The binder covers a surface of a DUF1579 domain-containing protein from Streptosporangiales that is built from β-strands and neighbouring loops, with aromatic, aliphatic and charged side chains lying close together. The binder itself is a helical miniprotein of 67 residues. All structures and outcomes described here come from computational prediction, and none is measured.

Target sequence: MGGGVSSEVARLAFFAGAWEGHGKFLDTGIAQPVLRVEGAFRHRGHWLEQRFSWIEQGEGLDVLEATRLWGYDAAERRFVSEWFDSRGRRATVTSPGWTGDRLVAEAVILDGGHRVQARETFVRVGDDEWRHLAEADTGQGWTLIEEQTLRRVG

Starting binder: EEEIAREALRLARELERLRGNPRSPEFKAAFKRLSRIFFDYGFFLIPRNPVMARAARITKRIVDEMQ

Predicted starting complex, target first:
């Protein structure tokens, strides 16, 4: 199992497994649909894949789907990630990795010809819980946009 | 994009008009529709579209009152 696994990508093993999350948009106070995340190592452990589904409970249909792949750029000594979602949006993400229980990532989100600078913070609360905060740069400073809490379910 | 922002503002103002009756079918329908717009477009439009930002501020005020 470990012969092809990058030692750096293995540092993201916390995210492997199945998770259920709840969140809200902070600028409106509106609750988000339930979030499901499934993380698994791919391609001999050189990548960590996360599959995201936001599900509207009353209909049982996915509201938004996304895939994220994390890897490690040895030349730049940083984690790299790409995000692709069911609305055709994409993001390029980098992070130096964990500092204690915090993983801060910087992202450029591409949507319809626009670029949005974003920053994500993942906080390990325990072995089975993380919190996520996302901020966007509005040109007038960073604005906290959303937060989620995710708990391991498998 | 501009049509989405205008619809969000319309719905936010509708919630404001109906805020005395939050259990009404009209309020619930507008709230559900508006919540979906913010989920689909809010992260990207609130930072760069003043109409969407106004809709968000109105919505925040109403949501805070419901607590």
């Amino acid at each position: 199992m470990g012969g092809g696994v990058s030692s750096e990508v293995a540092r993201l093993a916390f995210f492997a497994g199945a998770w259920e999350g709840h969140g809200k948009f902070l600028d409106t106070g509106i609750a988000q649909p339930v979030l499901r995340v499934e993380g698994a190592f791919r391609h001999r452990g050189h990548w960590l894949e996360q599959r995201f589904s936001w599900i509207e409970q009353g209909e049982g249909l996915d509201v938004l789907e996304a895939t994220r792949l994390w890897g490690y750029d040895a030349a730049e000594r940083r984690f790299v990630s790409e995000w692709f979602d069911s609305r055709g949006r994409r993001a390029t993400v980098t992070s130096p990795g964990w500092t204690g229980d915090r993983l801060v990532a910087e992202a450029v989100i591409l949507d319809g010809g626009h670029r949005v600078q974003a920053r994500e913070t993942f906080v390990r609360v325990g072995d089975d819980e993380w919190r996520h905060l996302a901020e966007a740069d509005t040109g007038q400073g960073w604005t906290l946009i959303e937060e989620q809490t995710l708990r391991r379910v498998g | 994009e501009e049509e989405i922002a205008r619809e969000a503002l319309r719905l936010a103002r509708e919630l404001e008009r109906l805020r005395g009756n939050p259990r009404s079918p009209e309020f619930k329908a507008a709230f559900k529709r508006l919540s979906r717009i913010f989920f689909d477009y809010g992260f990207f439009l609130i930072p760069r579209n003043p109409v969407m930002a106004r809709a968000a501020r109105i919505t925040k005020r109403i949501v805070d009152e419901m607590q």

Each step makes one or more changes to the binder and is judged against the current lead, the best design up to that point.

## Step 1: Pro47Arg

Pro47, in the binder's third helix, rests against the target's Thr138. Against the starting design, Pro47Arg is predicted to win on binding, and it becomes the current lead. The arginine forms a salt bridge with the target's Asp27 and lies against its Ile145. Its long carbon chain and charged tip probably suit a site where nonpolar and acidic groups are neighbours.

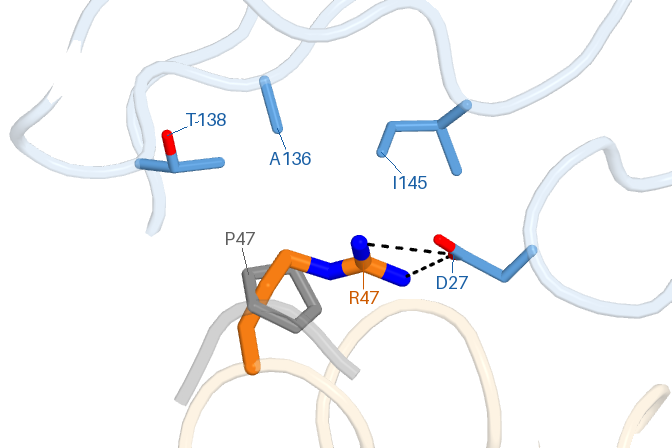
Pro47Arg, with the old side chain in gray, the new one in orange, and target residues Asp27, Ala136, Thr138 and Ile145 in blue. Throughout, dashed lines are the polar contacts of just the one model drawn; the text follows the consensus of the predictions, so the two can differ.

## Step 2: Ile46Lys and Lys60Leu

Ile46 in the third helix touches the target's Asp27, and Lys60 in the fourth touches both Asp27 and Thr28. After Ile46Lys and Lys60Leu, the binder is expected to hold the target more loosely than the current lead does. Lys46 gains a salt bridge to Asp27 and Leu60 keeps the old neighbours, so the contacts do not explain the loss.

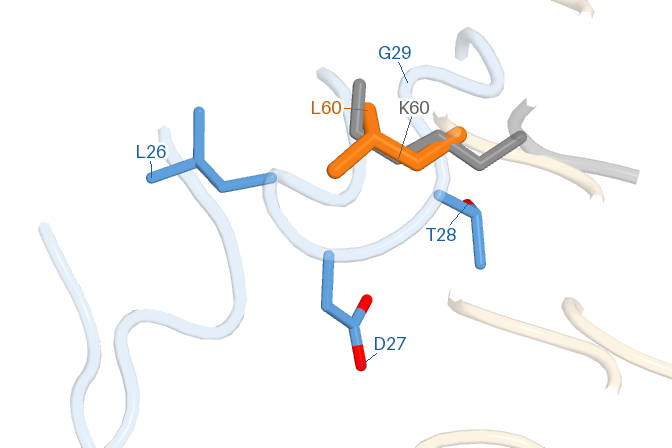
Lys60Leu beside target residues Leu26, Asp27, Thr28 and Gly29.

## Step 3: Ser35Ala

Ser35, in the second helix, lies against the target's Ile30. In the Ser35Ala variant, the modelled interaction is about as strong as before, and the lead stays. Alanine makes the same contact, which suggests that the hydroxyl adds little.

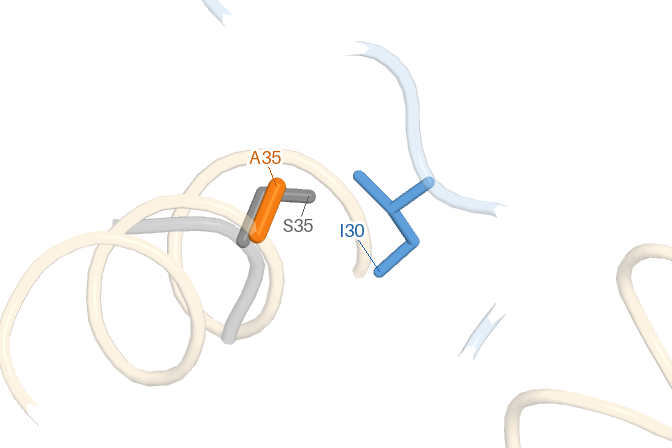
Ser35Ala beside the target's Ile30.

## Step 4: Phe38Tyr, Arg48His and Thr59Ser

Phe38 touches the target's Thr28, Arg48 hydrogen-bonds to its His114, and Thr59 sits against its Thr28 and Ile30. With Phe38Tyr, Arg48His and Thr59Ser, predicted affinity falls sharply. The variant cannot be placed reliably on the target, so there are no new contacts to interpret and no single change to blame.

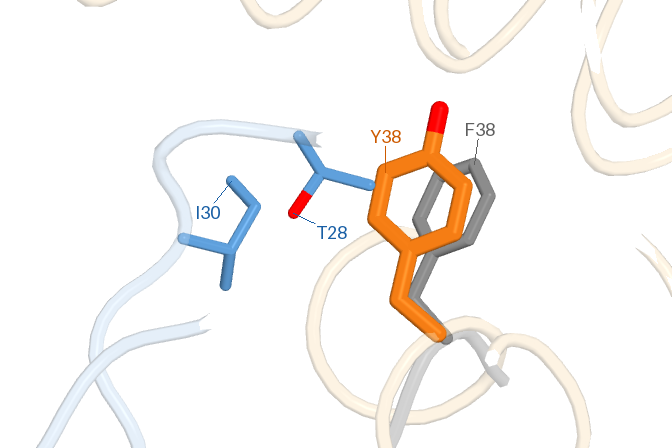
Phe38Tyr with target residues Thr28 and Ile30.

## Step 5: Lys60Ser

Lys60 lies along the target loop at Asp27 and Thr28. Against the current lead, Lys60Ser is predicted to lose on binding. Serine reaches Thr28 but no longer Asp27. Since the leucine of step 2 keeps both contacts and also belongs to a losing variant, positive charge near Asp27 may matter here as well as length.

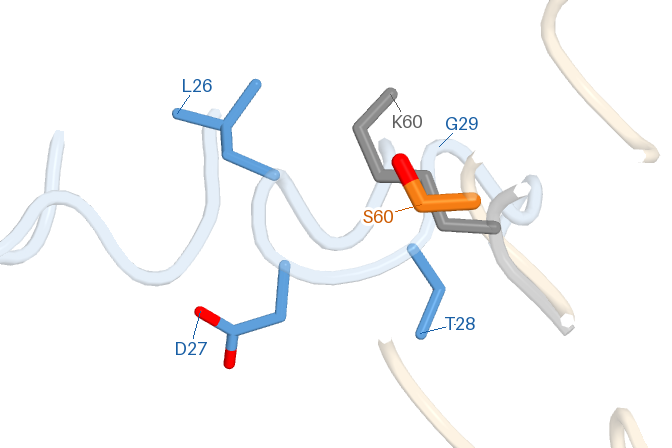
Lys60Ser beside target residues Leu26, Asp27, Thr28 and Gly29.

## Step 6: Phe39Tyr, Asp40Ser and Arg47Pro

Phe39 nestles among the target's Phe25, Pro33, Trp54, Val63 and Leu64, while Asp40 touches its Arg87 and Arg47 pairs with its Asp27. After Phe39Tyr, Asp40Ser and Arg47Pro, the computed hold is looser than the current lead's. Tyr39 loses Trp54 and Val63, Ser40 hydrogen-bonds to Arg87 and through the backbone to Arg89, and Pro47 gives up the salt bridge. Undoing step 1 could be reason enough, though a hydroxyl may also sit poorly in the hydrophobic patch.

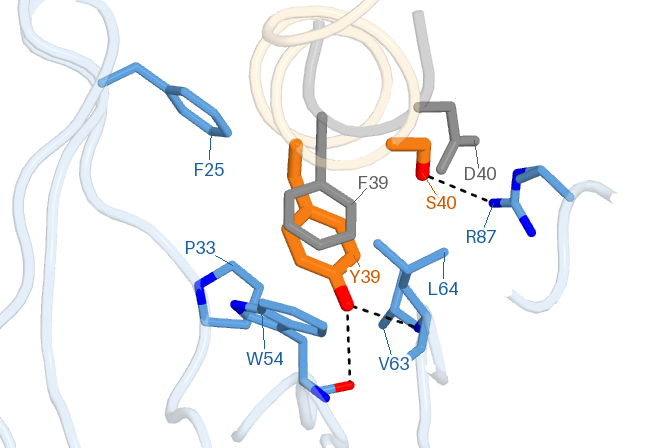
Phe39Tyr and Asp40Ser with target residues Phe25, Pro33, Trp54, Val63, Leu64 and Arg87.

## Step 7: Asp40Leu, Met52Trp and Ala53Arg

Asp40, in the second helix, touches the target's Arg87, whereas Met52 and Ala53 in the fourth make no lasting contact. In the variant with Asp40Leu, Met52Trp and Ala53Arg, the predicted interaction is greatly strengthened, and all three changes are carried forward. The binder shifts position. Leu40 lies against the target's Asp62 and Arg87, with backbone hydrogen bonds to Arg87 and Arg89. Arg53 reaches the target's Gln140, while Trp52 finds no stable partner. Better seating of the binder may explain the gain, but the credit cannot be divided.

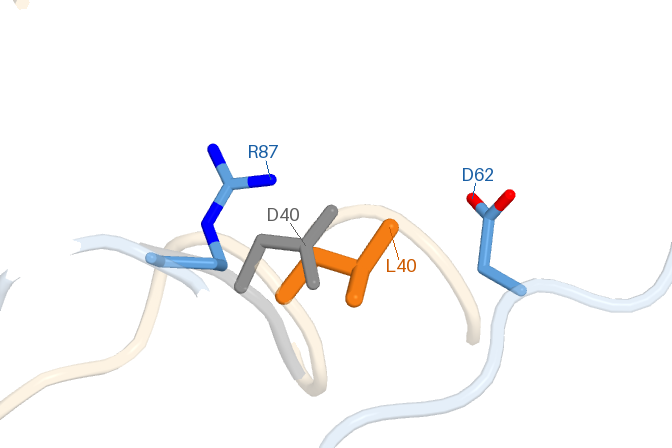
Asp40Leu with target residues Asp62 and Arg87.

## Step 8: Phe44Pro

Phe44, in the third helix, spreads over the target's Ile109, Val116, Ala118, Ala134, Ala136 and Ile145. With Phe44Pro, predicted affinity goes down and the lead stays. Of those partners, proline keeps only Ile109 and Ala136. In this pose, the smaller ring probably leaves too much hydrophobic surface uncovered.

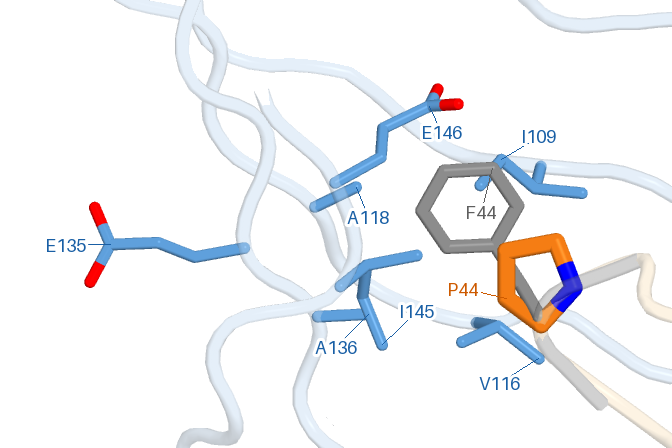
Phe44Pro over target residues including Ile109, Val116, Ala118, Ala136 and Ile145.

## Step 9: Arg36Leu, Leu45Ile and Arg53His

Arg36 forms a salt bridge with the target's Asp62, Leu45 covers its Asp111, His114 and Val116, and Arg53 touches its Gln140. Against the current lead, the combination of Arg36Leu, Leu45Ile and Arg53His is expected to lose on binding. Ile45 keeps the same neighbours, but Leu36 falls out of contact and His53 only grazes the target's Thr138 and Gln140. Losing the reach and charge of the arginines is a plausible cause.

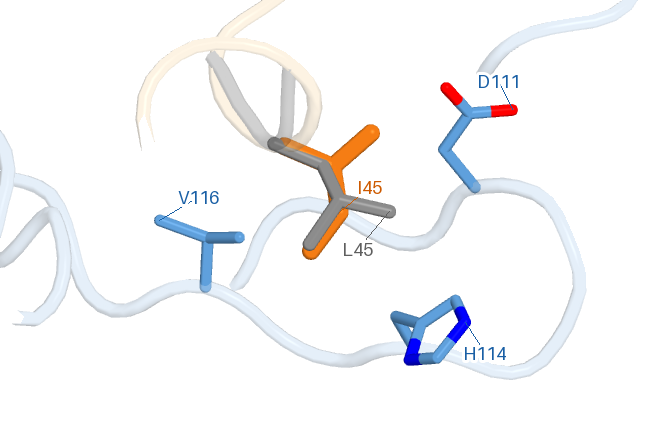
Leu45Ile with target residues Asp111, His114 and Val116.

## Step 10: Leu40Gly and Arg53Ile

Leu40 sits against the target's Asp62 and Arg87, and Arg53 against its Gln140. After Leu40Gly and Arg53Ile, the binder is predicted to hold on far more loosely than the current lead does. Gly40 keeps only a backbone hydrogen bond to Arg87, and Ile53 makes no lasting contact. Both sets of side-chain contacts from step 7 are gone, and glycine may also loosen the helix.

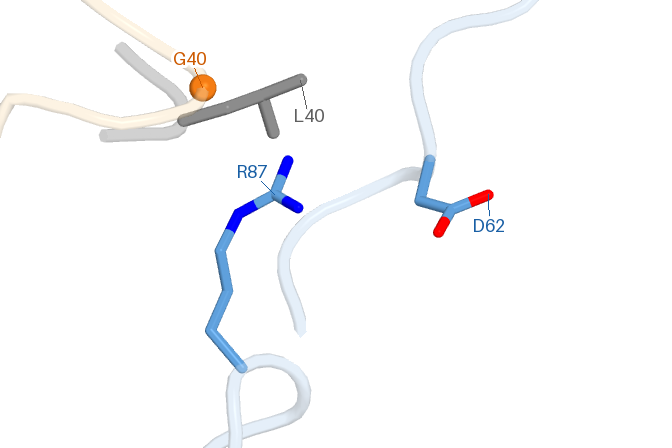
Leu40Gly with target residues Asp62 and Arg87.

## Step 11: Arg36His, Phe43Lys and Leu45Lys

Arg36 pairs with the target's Asp62, the loop residue Phe43 touches its Arg89 and Ile109, and Leu45 covers its Asp111, His114 and Val116. In the variant with Arg36His, Phe43Lys and Leu45Lys, the modelled interaction is greatly weakened. His36 trades the salt bridge for contact with the target's Leu61, Lys43 pairs with its Glu146, and Lys45 lets go of Val116. The binder's Phe44 also leaves Ala118 and Ala136. The new ion pair apparently cannot offset these losses.

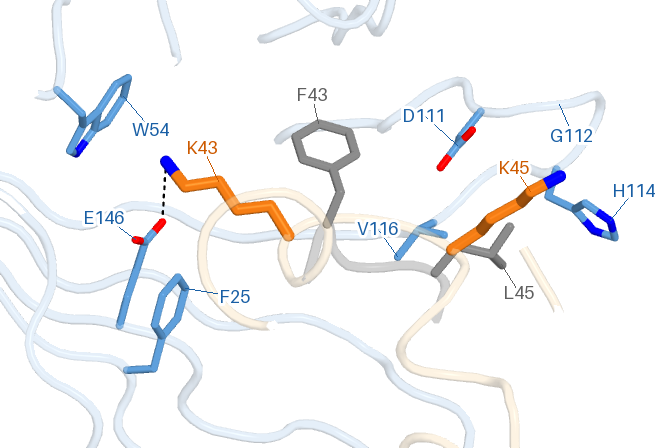
Leu45Lys and Phe43Lys with target residues including Asp111, His114, Val116 and Glu146.

## Step 12: Phe38Gln and Phe39Leu

Phe38 touches the target's Thr28, and Phe39 lies among its Phe25, Pro33, Trp54 and Leu64. With Phe38Gln and Phe39Leu, computed affinity drops steeply. Gln38 hydrogen-bonds to the target's Asp27 and Thr28, and Leu39 keeps the phenylalanine's neighbours, so the local contacts offer little explanation. The binder does shift, however, and its Leu40, Phe43 and Phe44 each lose contact with part of the target.

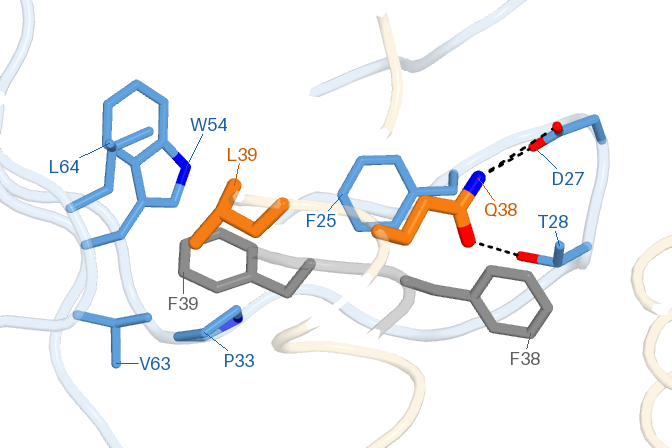
Phe39Leu and Phe38Gln with target residues including Phe25, Asp27, Thr28, Trp54 and Leu64.

## Step 13: Phe38Gln and Phe43Arg

Phe38 again starts against the target's Thr28, and Phe43 against its Arg89 and Ile109. Against the current lead, Phe38Gln with Phe43Arg is predicted to win on binding, and both changes are kept. Gln38 touches the target's Phe25 and again hydrogen-bonds to Asp27 and Thr28. Arg43 also meets Phe25 and forms a salt bridge with the target's Glu146, despite the like charge of Arg89 nearby. These polar contacts probably account for the gain. Because Gln38 is acceptable here, suspicion for step 12 falls on Leu39.

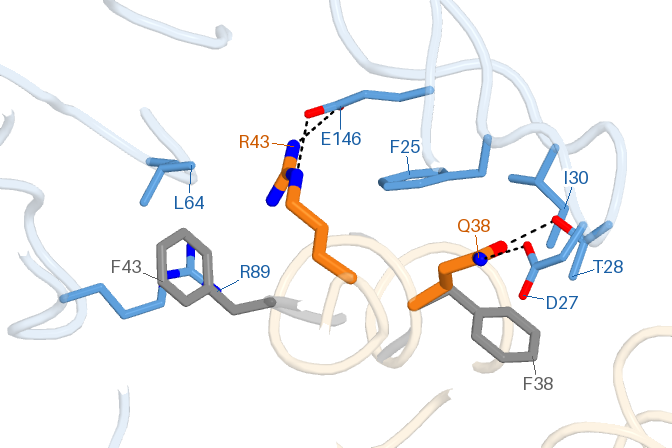
Phe43Arg and Phe38Gln with target residues including Phe25, Asp27, Thr28, Arg89 and Glu146.

## Step 14: Arg47Lys, Arg48Ile and Arg53Val

Arg47 pairs with the target's Asp27 and hydrogen-bonds to its backbone at Leu144 and Ile145, while Arg48 touches its Thr138 and Arg53 its Gln140. After Arg47Lys, Arg48Ile and Arg53Val, the expected hold is looser than the current lead's. Lys47 keeps the salt bridge but not the backbone bonds, Ile48 stays on Thr138, and Val53 loses contact. Arginine's branched tip can serve more partners than lysine's amine, which may explain part of the loss.

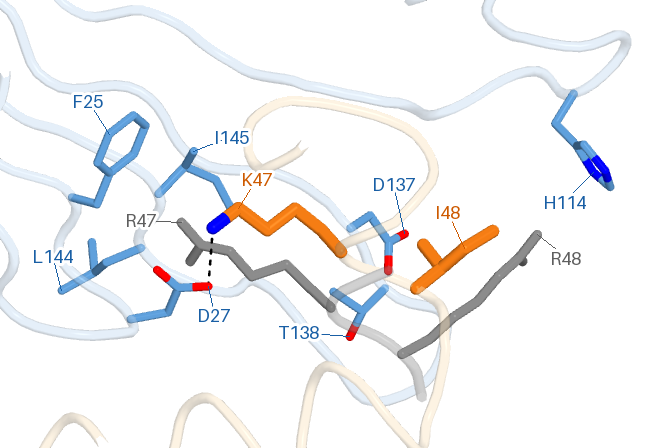
Arg47Lys and Arg48Ile with target residues including Asp27, Thr138, Leu144 and Ile145.

## Step 15: Arg43Met and Arg53Ser

Arg43 touches the target's Phe25 and pairs with its Glu146, and Arg53 touches its Gln140. In the variant with Arg43Met and Arg53Ser, the predicted interaction is weakened. Met43 merely brushes the target's Ile145, and Ser53 has no stable partner. The lost salt bridge, the lost reach to Gln140, or both may be responsible.

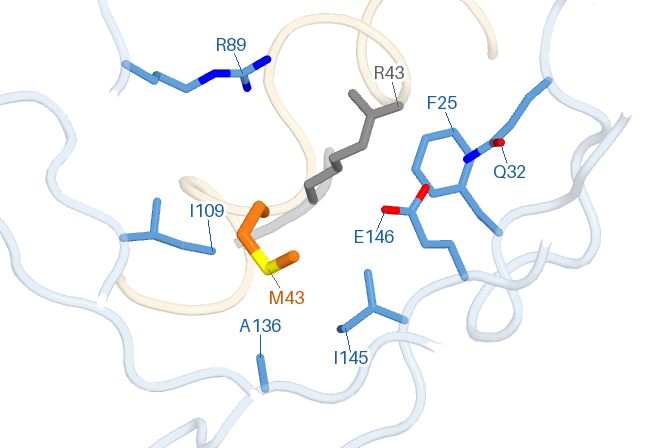
Arg43Met with target residues including Phe25, Arg89, Ile145 and Glu146.

## Step 16: Glu1Asp and Phe44Pro

Glu1, at the binder's N-terminus, has no lasting contact, and Phe44 now touches only the target's Arg89 and Ile109. With Glu1Asp and Phe44Pro, predicted affinity goes up, and the variant becomes the current lead. Asp1 stays off the target and Pro44 only skims the hydrophobic strands, but the binder's Arg43 switches its salt bridge from Glu146 to Asp111. Phe44 covers much less surface than it did before step 8, so removing it probably costs less, and proline may help shape the adjoining loop. The effect of Asp1 is not tested separately.

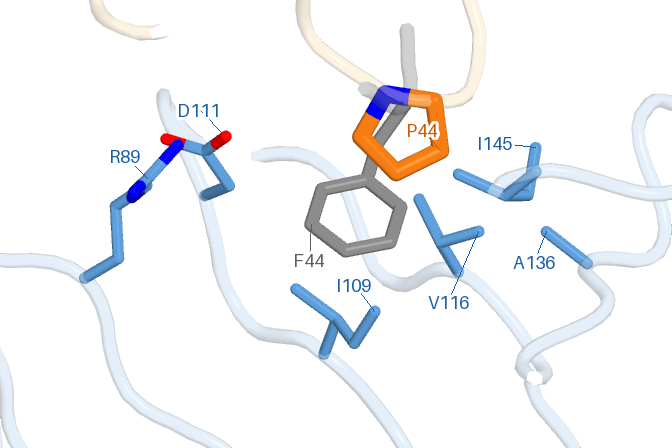
Phe44Pro with target residues Arg89, Ile109, Asp111, Val116, Ala136 and Ile145.

## Step 17: Arg43Glu

Arg43 now forms a salt bridge with the target's Asp111. Against the current lead, Arg43Glu is predicted to tie on binding, and arginine stays. Glutamate pairs with the target's Arg89 instead, while remaining near the like-charged Asp111. With both charges on offer, one ion pair seems to replace the other.

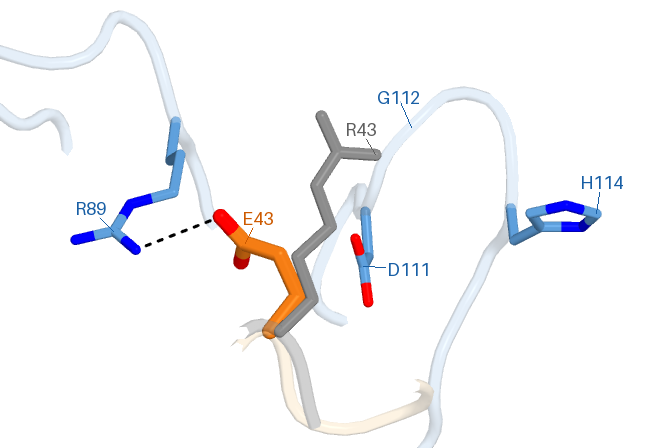
Arg43Glu with target residues Arg89, Asp111, Gly112 and His114.

## Step 18: Phe39Leu, Arg47Lys and Ala56Arg

Phe39 sits among the target's Phe25, Gln32, Pro33, Trp54 and Leu64, Arg47 pairs with its Asp27, and Ala56 touches that same aspartate. After Phe39Leu, Arg47Lys and Ala56Arg, the binder is predicted to hold on far more loosely than the current lead does. Leu39 keeps most of its neighbours. Lys47 and Arg56 both pair with Asp27, while the binder's Trp52 loses a hydrogen bond to it. Crowding around the aspartate may contribute, and leucine at position 39 again accompanies a large loss.

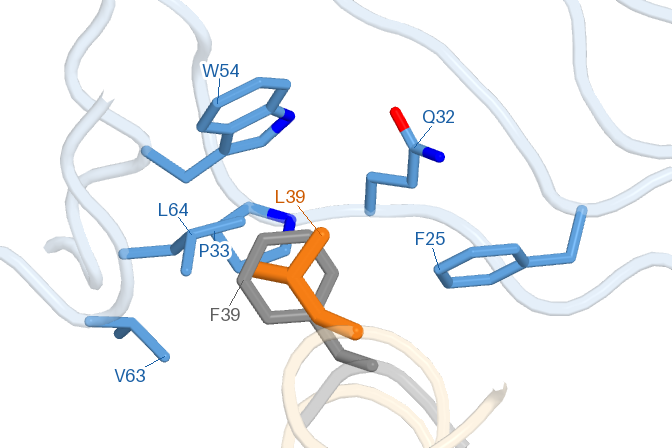
Phe39Leu with target residues Phe25, Gln32, Pro33, Trp54, Val63 and Leu64.

## The interface as a whole

The best design is that of step 16, carrying Glu1Asp, Phe38Gln, Asp40Leu, Phe43Arg, Phe44Pro, Pro47Arg, Met52Trp and Ala53Arg. Its interface is modelled with confidence, and it is predicted to bind far better than the starting design.

Final binder: DEEIAREALRLARELERLRGNPRSPEFKAAFKRLSRIQFLYGRPLIRRNPVWRRAARITKRIVDEMQ

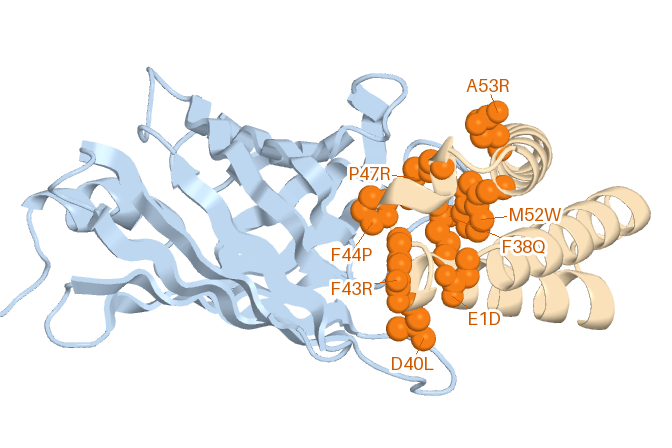
The final complex, with the target in pale blue, the binder in pale orange, and side chains that differ from the start as orange spheres.

The predictions favor a hydrophobic anchor surrounded by polar contacts. Binder position 39 supplies the anchor, with phenylalanine against the target's Phe25, Pro33, Trp54 and Leu64. The target loop from Asp27 to Ile30 takes a salt bridge from Arg47, hydrogen bonds from Gln38 and Trp52, and close contact from Thr59 and Lys60. Elsewhere, the predictions favor leucine at binder position 40 beside the target's Arg87, leucine at 45 over its His114 and Val116, and either arginine or glutamate at 43, near its Arg89 and Asp111. Position 44 depends on context, with phenylalanine preferred while it covers the hydrophobic strands and proline acceptable once it no longer does.

The predictions argue against shortening Lys60 to serine or returning Arg47 to proline. Less directly, because these changes come only in combinations, they discourage leucine or tyrosine at 39, glycine at 40, lysine at 45 or 47, and replacing Arg36 or Arg53. An added salt bridge does not by itself ensure better predicted binding, since several variants gain one and still fall behind.